User: Which surface does this nanobody cover on its target, small ribosomal subunit protein uS15 from Thermomicrobium roseum?

Target: MALYKAQKAAIIEQFRQHENDTGSTEVQVALLTERINILTEHLREHKHDYHSRRGLMKLVGQRRRLLRYLKRTDAQRYQALIQRLGLRG

Starting nanobody: EVQLVESGGGVVQPGGSLRLSCAASGFTLSNHFMYWYRQAAGIERELIASILSFGSTYYVDSVKGRFTISRDNSENTMYLQMNSLRAEDTGLYYCATMAYLDGAIRDVWGQGTLVTVSS

Predicted structure:
Amino acid sequence: MALYKAQKAAIIEQFRQHENDTGSTEVQVALLTERINILTEHLREHKHDYHSRRGLMKLVGQRRRLLRYLKRTDAQRYQALIQRLGLRG
Amino acid sequence: EVQLVESGGGVVQPGGSLRLSCAASGFTLSNHFMYWYRQAAGIERELIASILSFGSTYYVDSVKGRFTISRDNSENTMYLQMNSLRAEDTGLYYCATMAYLDGAIRDVWGQGTLVTVSS
Repeated sequence: MALYKAQKAAIIEQFRQHENDTGSTEVQVALLTERINILTEHLREHKHDYHSRRGLMKLVGQRRRLLRYLKRTDAQRYQALIQRLGLRG
Repeated sequence: EVQLVESGGGVVQPGGSLRLSCAASGFTLSNHFMYWYRQAAGIERELIASILSFGSTYYVDSVKGRFTISRDNSENTMYLQMNSLRAEDTGLYYCATMAYLDGAIRDVWGQGTLVTVSS
């Protein structure tokens, strides 16, 4: 799990609001997006892998809920996040 | 079928340059968070650089300004341009990622390419 820890640390650094603020919502969305991208790629090649498809749907739902929360509470951070991650522009 | 293969290592004098390549197969490199690690003799592997799927880069302090990570999506290949090389940069250099393998997202490592910096 060394690579996941390194991924999380790098993403935290990217979304730091000030020295002790990790941008917790943005970090969670970014981490989900990385996992979603990997599963989406897998499912393009393995269309009948229903177990992985169910897992993908759960991750997409989690990301949607976090994005809705961020949009409601801080529209500027929401816009910056979706633009940076290449989500619905 | 998921595979990473490093190349470009060699022997170089201090102050010299090398460009390492990491060729990926079995996945699309630009969809993944990609890493360069190095391992000197008697030391555990250390992360030196990474490139996020959305293009942002990260470097440890010891290589900032000297090393540049990049990728070429048409070749499905990541690079590490190493300039101003020092003796302490000697080691085995690995690329790595997380990829879907055997029913799960797992760490995947290349075999490594050796860089020797000596006068």

Reply: It covers a mostly helical face: the target's N-terminal stretch from Leu3, the helix carrying Glu34, Ile38 and Glu41, and an edge near Leu85. Numbering is sequential along each chain, with no antibody scheme. None of these binders has been made or tested, so structures and outcomes alike are predictions.

User: What comes of arginine in place of the binder's Thr28 and phenylalanine in place of Tyr100?

Reply: Predicted affinity rises, and this mutant becomes the running best. In CDR1, Arg28 keeps the backbone hydrogen bond to target Glu41 but loses threonine's side-chain bond. In CDR3, Phe100 gives up the hydroxyl bond to target Ser52 while still lying against Leu39 and His42. The pose shifts, and binder Tyr35 now bonds to target Glu34. Neither swap can take the credit alone.

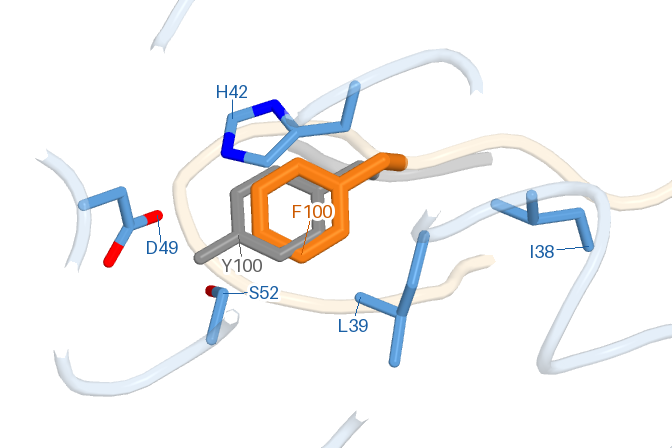
Phenylalanine (orange) in place of Tyr100 (gray), with target Leu39, His42 and Ser52 in blue. These views use one predicted model apiece and draw its polar contacts as dashes; the discussion ignores those that don't recur across predictions.

User: From there, what about arginine in place of His32, aspartate in place of Tyr58 and arginine in place of Asp107?

Reply: Computed binding goes down sharply. Arg32 and Asp58 form salt bridges with target Glu41 and Arg84 respectively, and Arg107 moves from target Leu3 to Ala6 and Gln7. However, Tyr58's hold on target Glu13 disappears, which may outweigh the new charge pairs.

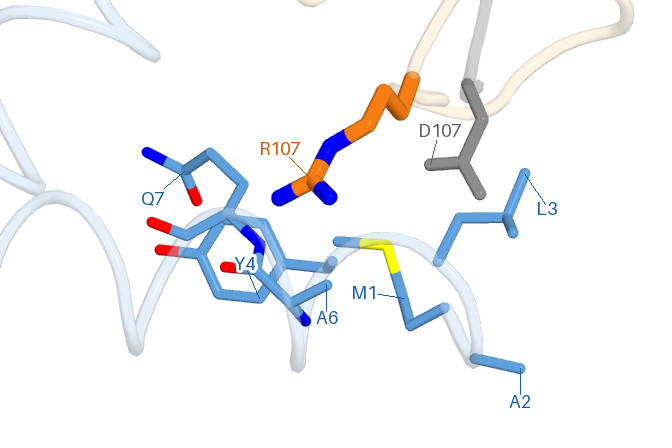
Arginine in place of Asp107, beside target Leu3, Ala6 and Gln7.

User: And threonine in place of Ser50 with isoleucine in place of Tyr58, both in CDR2?

Reply: This ranks far lower than the running best. The binder shifts, and both positions leave target Gln14 for Ala10. Isoleucine has neither tyrosine's flat ring nor its hydroxyl for target Glu13, a plausible cost.

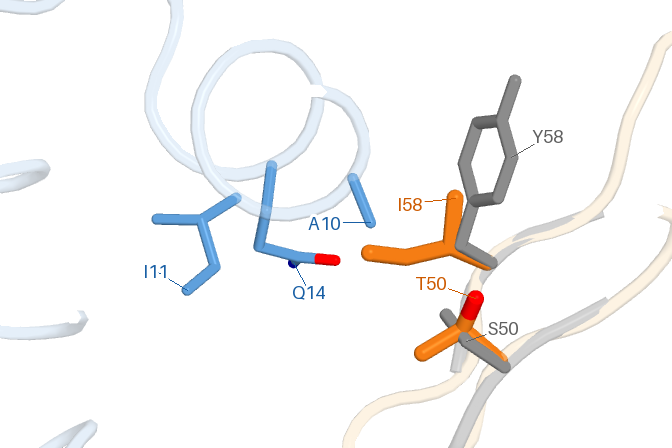
Isoleucine in place of Tyr58 and threonine in place of Ser50 near target Ala10 and Gln14, with the old binder overlaid on the new pose.

User: How about lysine in place of Asn31, leucine in place of Tyr35 and histidine in place of Tyr58?

Reply: Predicted affinity holds about level, so the running best stays. In a shifted pose, Lys31 and Leu35 lose the hydrogen bonds to target Glu41 and Glu34 respectively. His58 still rests against target Glu13 and Gln14, suggesting that another ring can serve there.

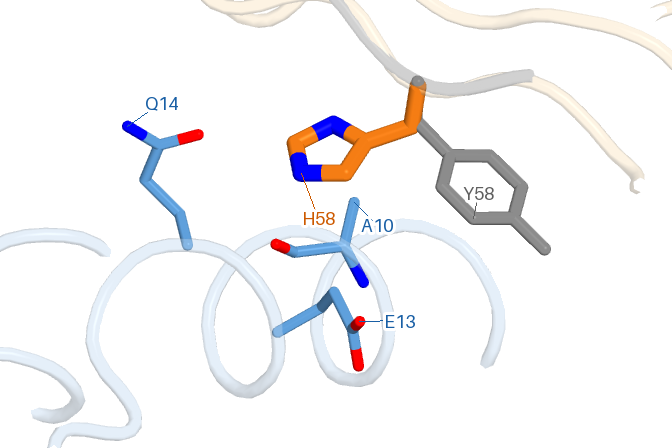
Histidine in place of Tyr58 near target Ala10, Glu13 and Gln14, with the old binder overlaid on the new pose.

User: Asparagine in place of Arg28, with leucine in place of Phe54?

Reply: The ranking hardly moves. Asn28 keeps the backbone bond to target Glu41, which needs no positive charge, and Leu54 meets target Gly86 as phenylalanine does.

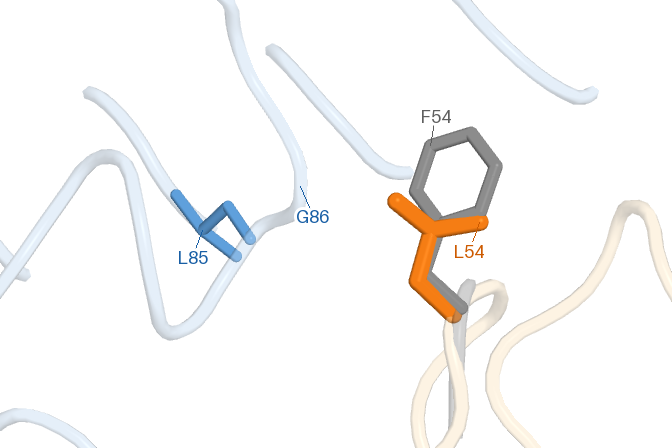
Leucine in place of Phe54, beside target Leu85 and Gly86.

User: What does leucine in place of Met98 do?

Reply: Predicted affinity falls. This CDR3 side chain trades target Tyr4 and Gln7 for Leu3 and Glu34. Elsewhere, binder Leu52 leaves target Phe15 and binder Tyr58 loses its bond to target Glu13, so in this setting the branched side chain may unsettle CDR2.

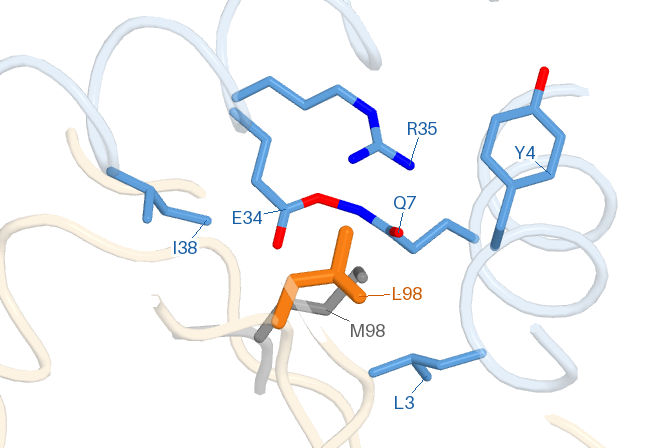
Leucine in place of Met98, among target Leu3, Tyr4, Gln7 and Glu34.

User: What about asparagine in place of both Phe33 and Tyr58, plus tyrosine in place of Met98?

Reply: It ranks far lower, and its pose is too uncertain to read contacts from. Possible causes include removing the rings that cover target Thr33, Glu34, Glu13 and Gln14, or adding bulk near target Tyr4.

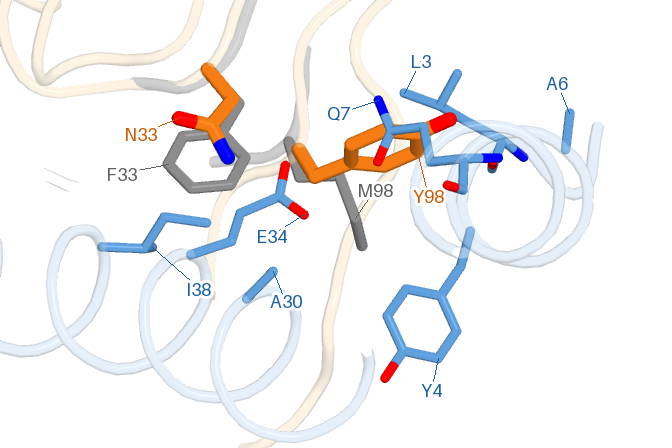
Asparagine in place of Phe33 and tyrosine in place of Met98, overlaid on the earlier pose near target Tyr4, Gln7 and Glu34.

User: And leucine in place of Phe54 alone?

Reply: Computed binding is essentially unchanged. Contact with target Gly86 persists, so the aromatic ring seems dispensable. The match with the earlier paired swap also suggests that Asn28 is roughly neutral in the binder.

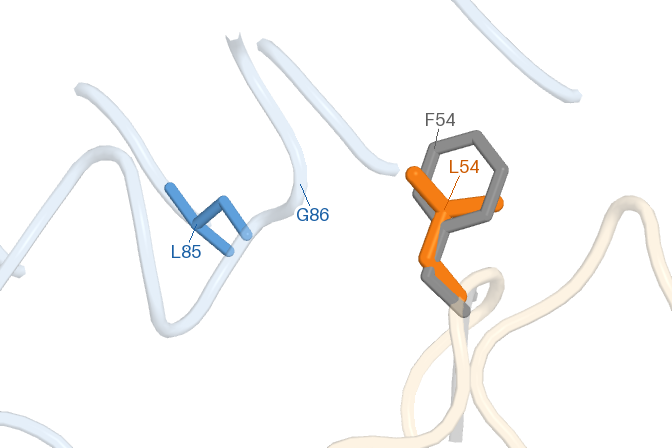
Leucine in place of Phe54, next to target Leu85 and Gly86.

User: Tyrosine in place of Arg28, with methionine in place of Ala99?

Reply: Predicted affinity falls steeply. Tyr28 loses the backbone bond to target Glu41, while Met99, like alanine, only grazes target Ile38. These small contact changes don't fully explain so large a drop.

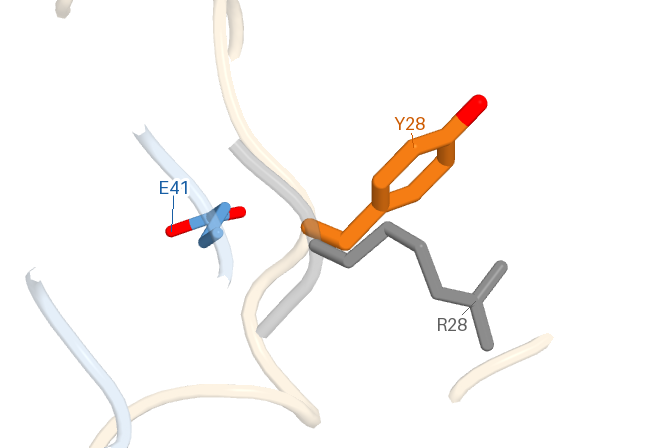
Tyrosine in place of Arg28, beside target Glu41.

User: What happens with arginine in place of Tyr35 and methionine in place of Asp107?

Reply: The mutant ranks lower. Arg35 forms a salt bridge with target Glu34 and hydrogen bonds to Gln7 and Gln14, and Met107 lies against target Leu3 and Gln7. Binder Met98 loses target Tyr4, though, and burying arginine's charge may cost more than its bonds repay.

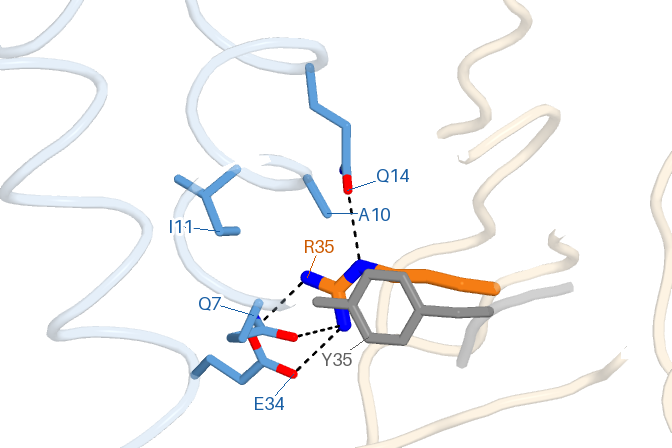
Arginine in place of Tyr35, among target Gln7, Gln14 and Glu34.

User: And leucine in place of Tyr35, histidine in place of Ser53 and leucine in place of Ile105?

Reply: Computed binding goes far down. His53 gains a bond to target Glu34, but Leu35 loses its own, and Leu105 no longer reaches target Arg35. The pose shifts, taking binder Phe33 off target Thr33 and Glu34. Leu35 also appears in a neutral mutant, so it can't simply take the blame.

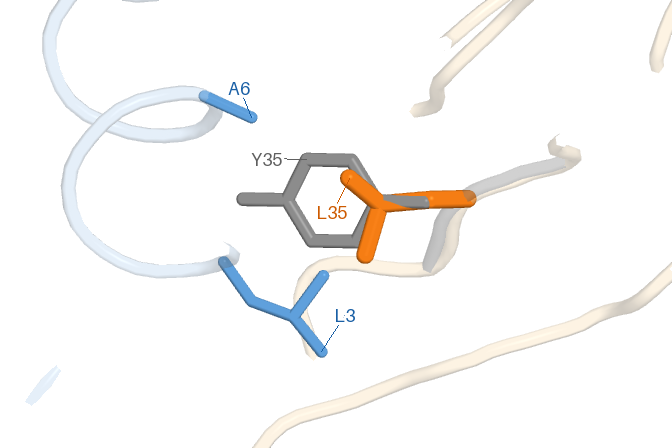
Leucine in place of Tyr35 near target Leu3 and Ala6, with the old binder overlaid on the new pose.

User: Proline in place of Asn31, tyrosine in place of Phe54 and glycine in place of Ala99?

Reply: It ranks about even with the running best and isn't kept. Pro31 exchanges a bond to target Glu41 for a backbone bond to Asn37, Tyr54 adds contact with target Leu85, and Gly99 still just brushes target Ile38.

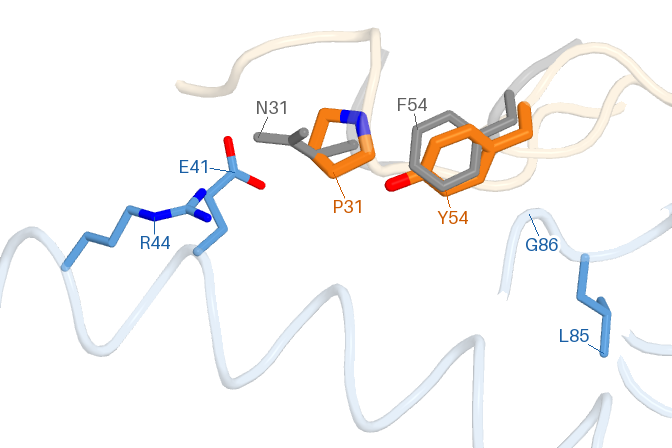
Proline in place of Asn31 and tyrosine in place of Phe54, with target Glu41, Leu85 and Gly86.

User: How do leucine in place of Phe33 and threonine in place of Tyr35 fare?

Reply: There is little change in predicted affinity. Leu33 nestles against target Gln7, Ile11 and Glu34, and Thr35 bonds to target Gln7 instead of Glu34. This repacking may offset binder Tyr58's lost bond to target Glu13.

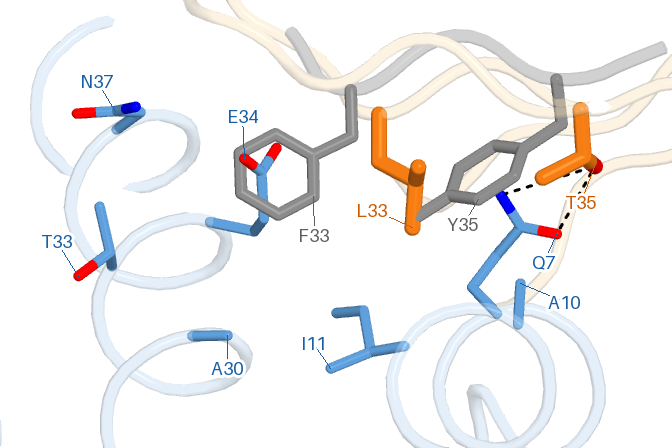
Leucine in place of Phe33 and threonine in place of Tyr35, among target Gln7, Ile11 and Glu34.

User: Glycine in place of Tyr58?

Reply: Computed binding goes down. Without a side chain, the position loses its bond to target Glu13 and its packing against Glu13 and Gln14, and makes no lasting contact. This lone swap is the most direct sign that the tyrosine contributes.

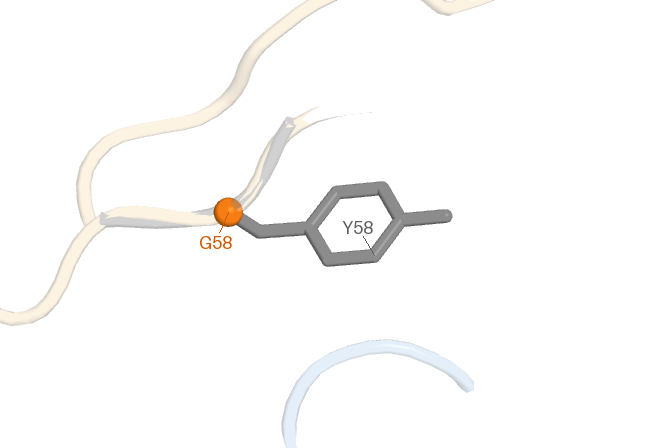
Glycine in place of Tyr58, with the old binder overlaid on the new pose and no target residue near enough to draw.

User: And glycine in place of Phe54?

Reply: Predicted affinity rises, making this the running best. Gly54 leaves target Gly86 and only skims Leu85, while binder Met98, Ile105 and Arg106 gain contact with target Ile38, Tyr4 and Leu3 respectively. Since leucine and tyrosine here bring no evident gain, shedding bulk or freeing the backbone may be what lets CDR3 settle.

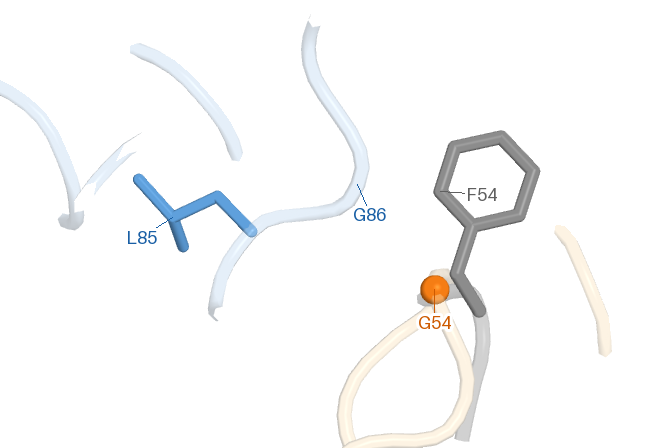
Glycine in place of Phe54, beside target Leu85 and Gly86.

User: On that design, what about leucine in place of Met98, glycine in place of Ala99 and serine in place of Asp107?

Reply: The mutant ranks higher, and all three swaps carry forward. Leu98 now keeps methionine's contacts with target Tyr4, Gln7, Glu34 and Ile38, and Gly99 stays at the fringe of target Ile38. Ser107 drops aspartate's bonds to the target backbone from Lys5 to Gln7, but retains the backbone pairing with Leu3 and the bond to Gln7's side chain, and adds a bond to Leu3's backbone. Leu98 alone ranks lower on the earlier design, so its effect seems to depend on its surroundings, and no single swap can be credited.

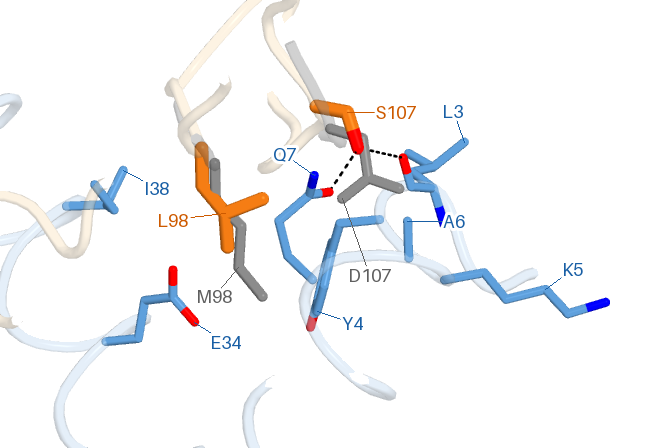
Serine in place of Asp107 and leucine in place of Met98, with target Leu3, Tyr4, Gln7 and Ile38.

User: Which design is best overall?

Reply: That one, which ranks far higher than the start. It carries Arg28, Gly54, Leu98, Gly99, Phe100 and Ser107.

Final nanobody: EVQLVESGGGVVQPGGSLRLSCAASGFRLSNHFMYWYRQAAGIERELIASILSGGSTYYVDSVKGRFTISRDNSENTMYLQMNSLRAEDTGLYYCATLGFLDGAIRSVWGQGTLVTVSS

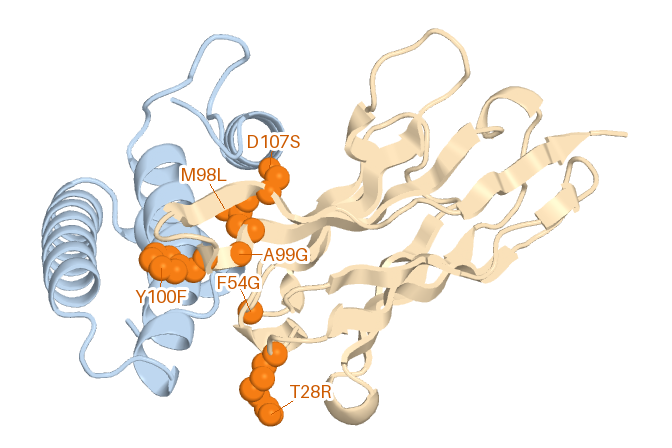
The final complex, with the target pale blue, the binder pale orange and side chains that differ from the start as orange spheres.

User: What does this target want from a binder?

Reply: The predictions favor a hydrophobic CDR3, with Leu98, Phe100 and Ile105 covering target Tyr4, Ile38, Leu39 and His42, and a small polar residue at binder position 107 bonding to target Leu3 and Gln7. In CDR2 they favor glycine at 54 and a hydrogen-bonding ring at 58 against target Glu13 and Gln14. In CDR1, the backbone at 28 and His32 hold target Glu41, while Phe33 and Tyr35 supply packing and a hydroxyl around target Ile11 and Glu34. Leucine and threonine together serve about as well as that pair.

They argue against stripping the ring from binder position 58 and, less certainly, against pairing tyrosine at 28 with methionine at 99. They also discourage adding charges just to make salt bridges, since the mutants that gain them rank lower.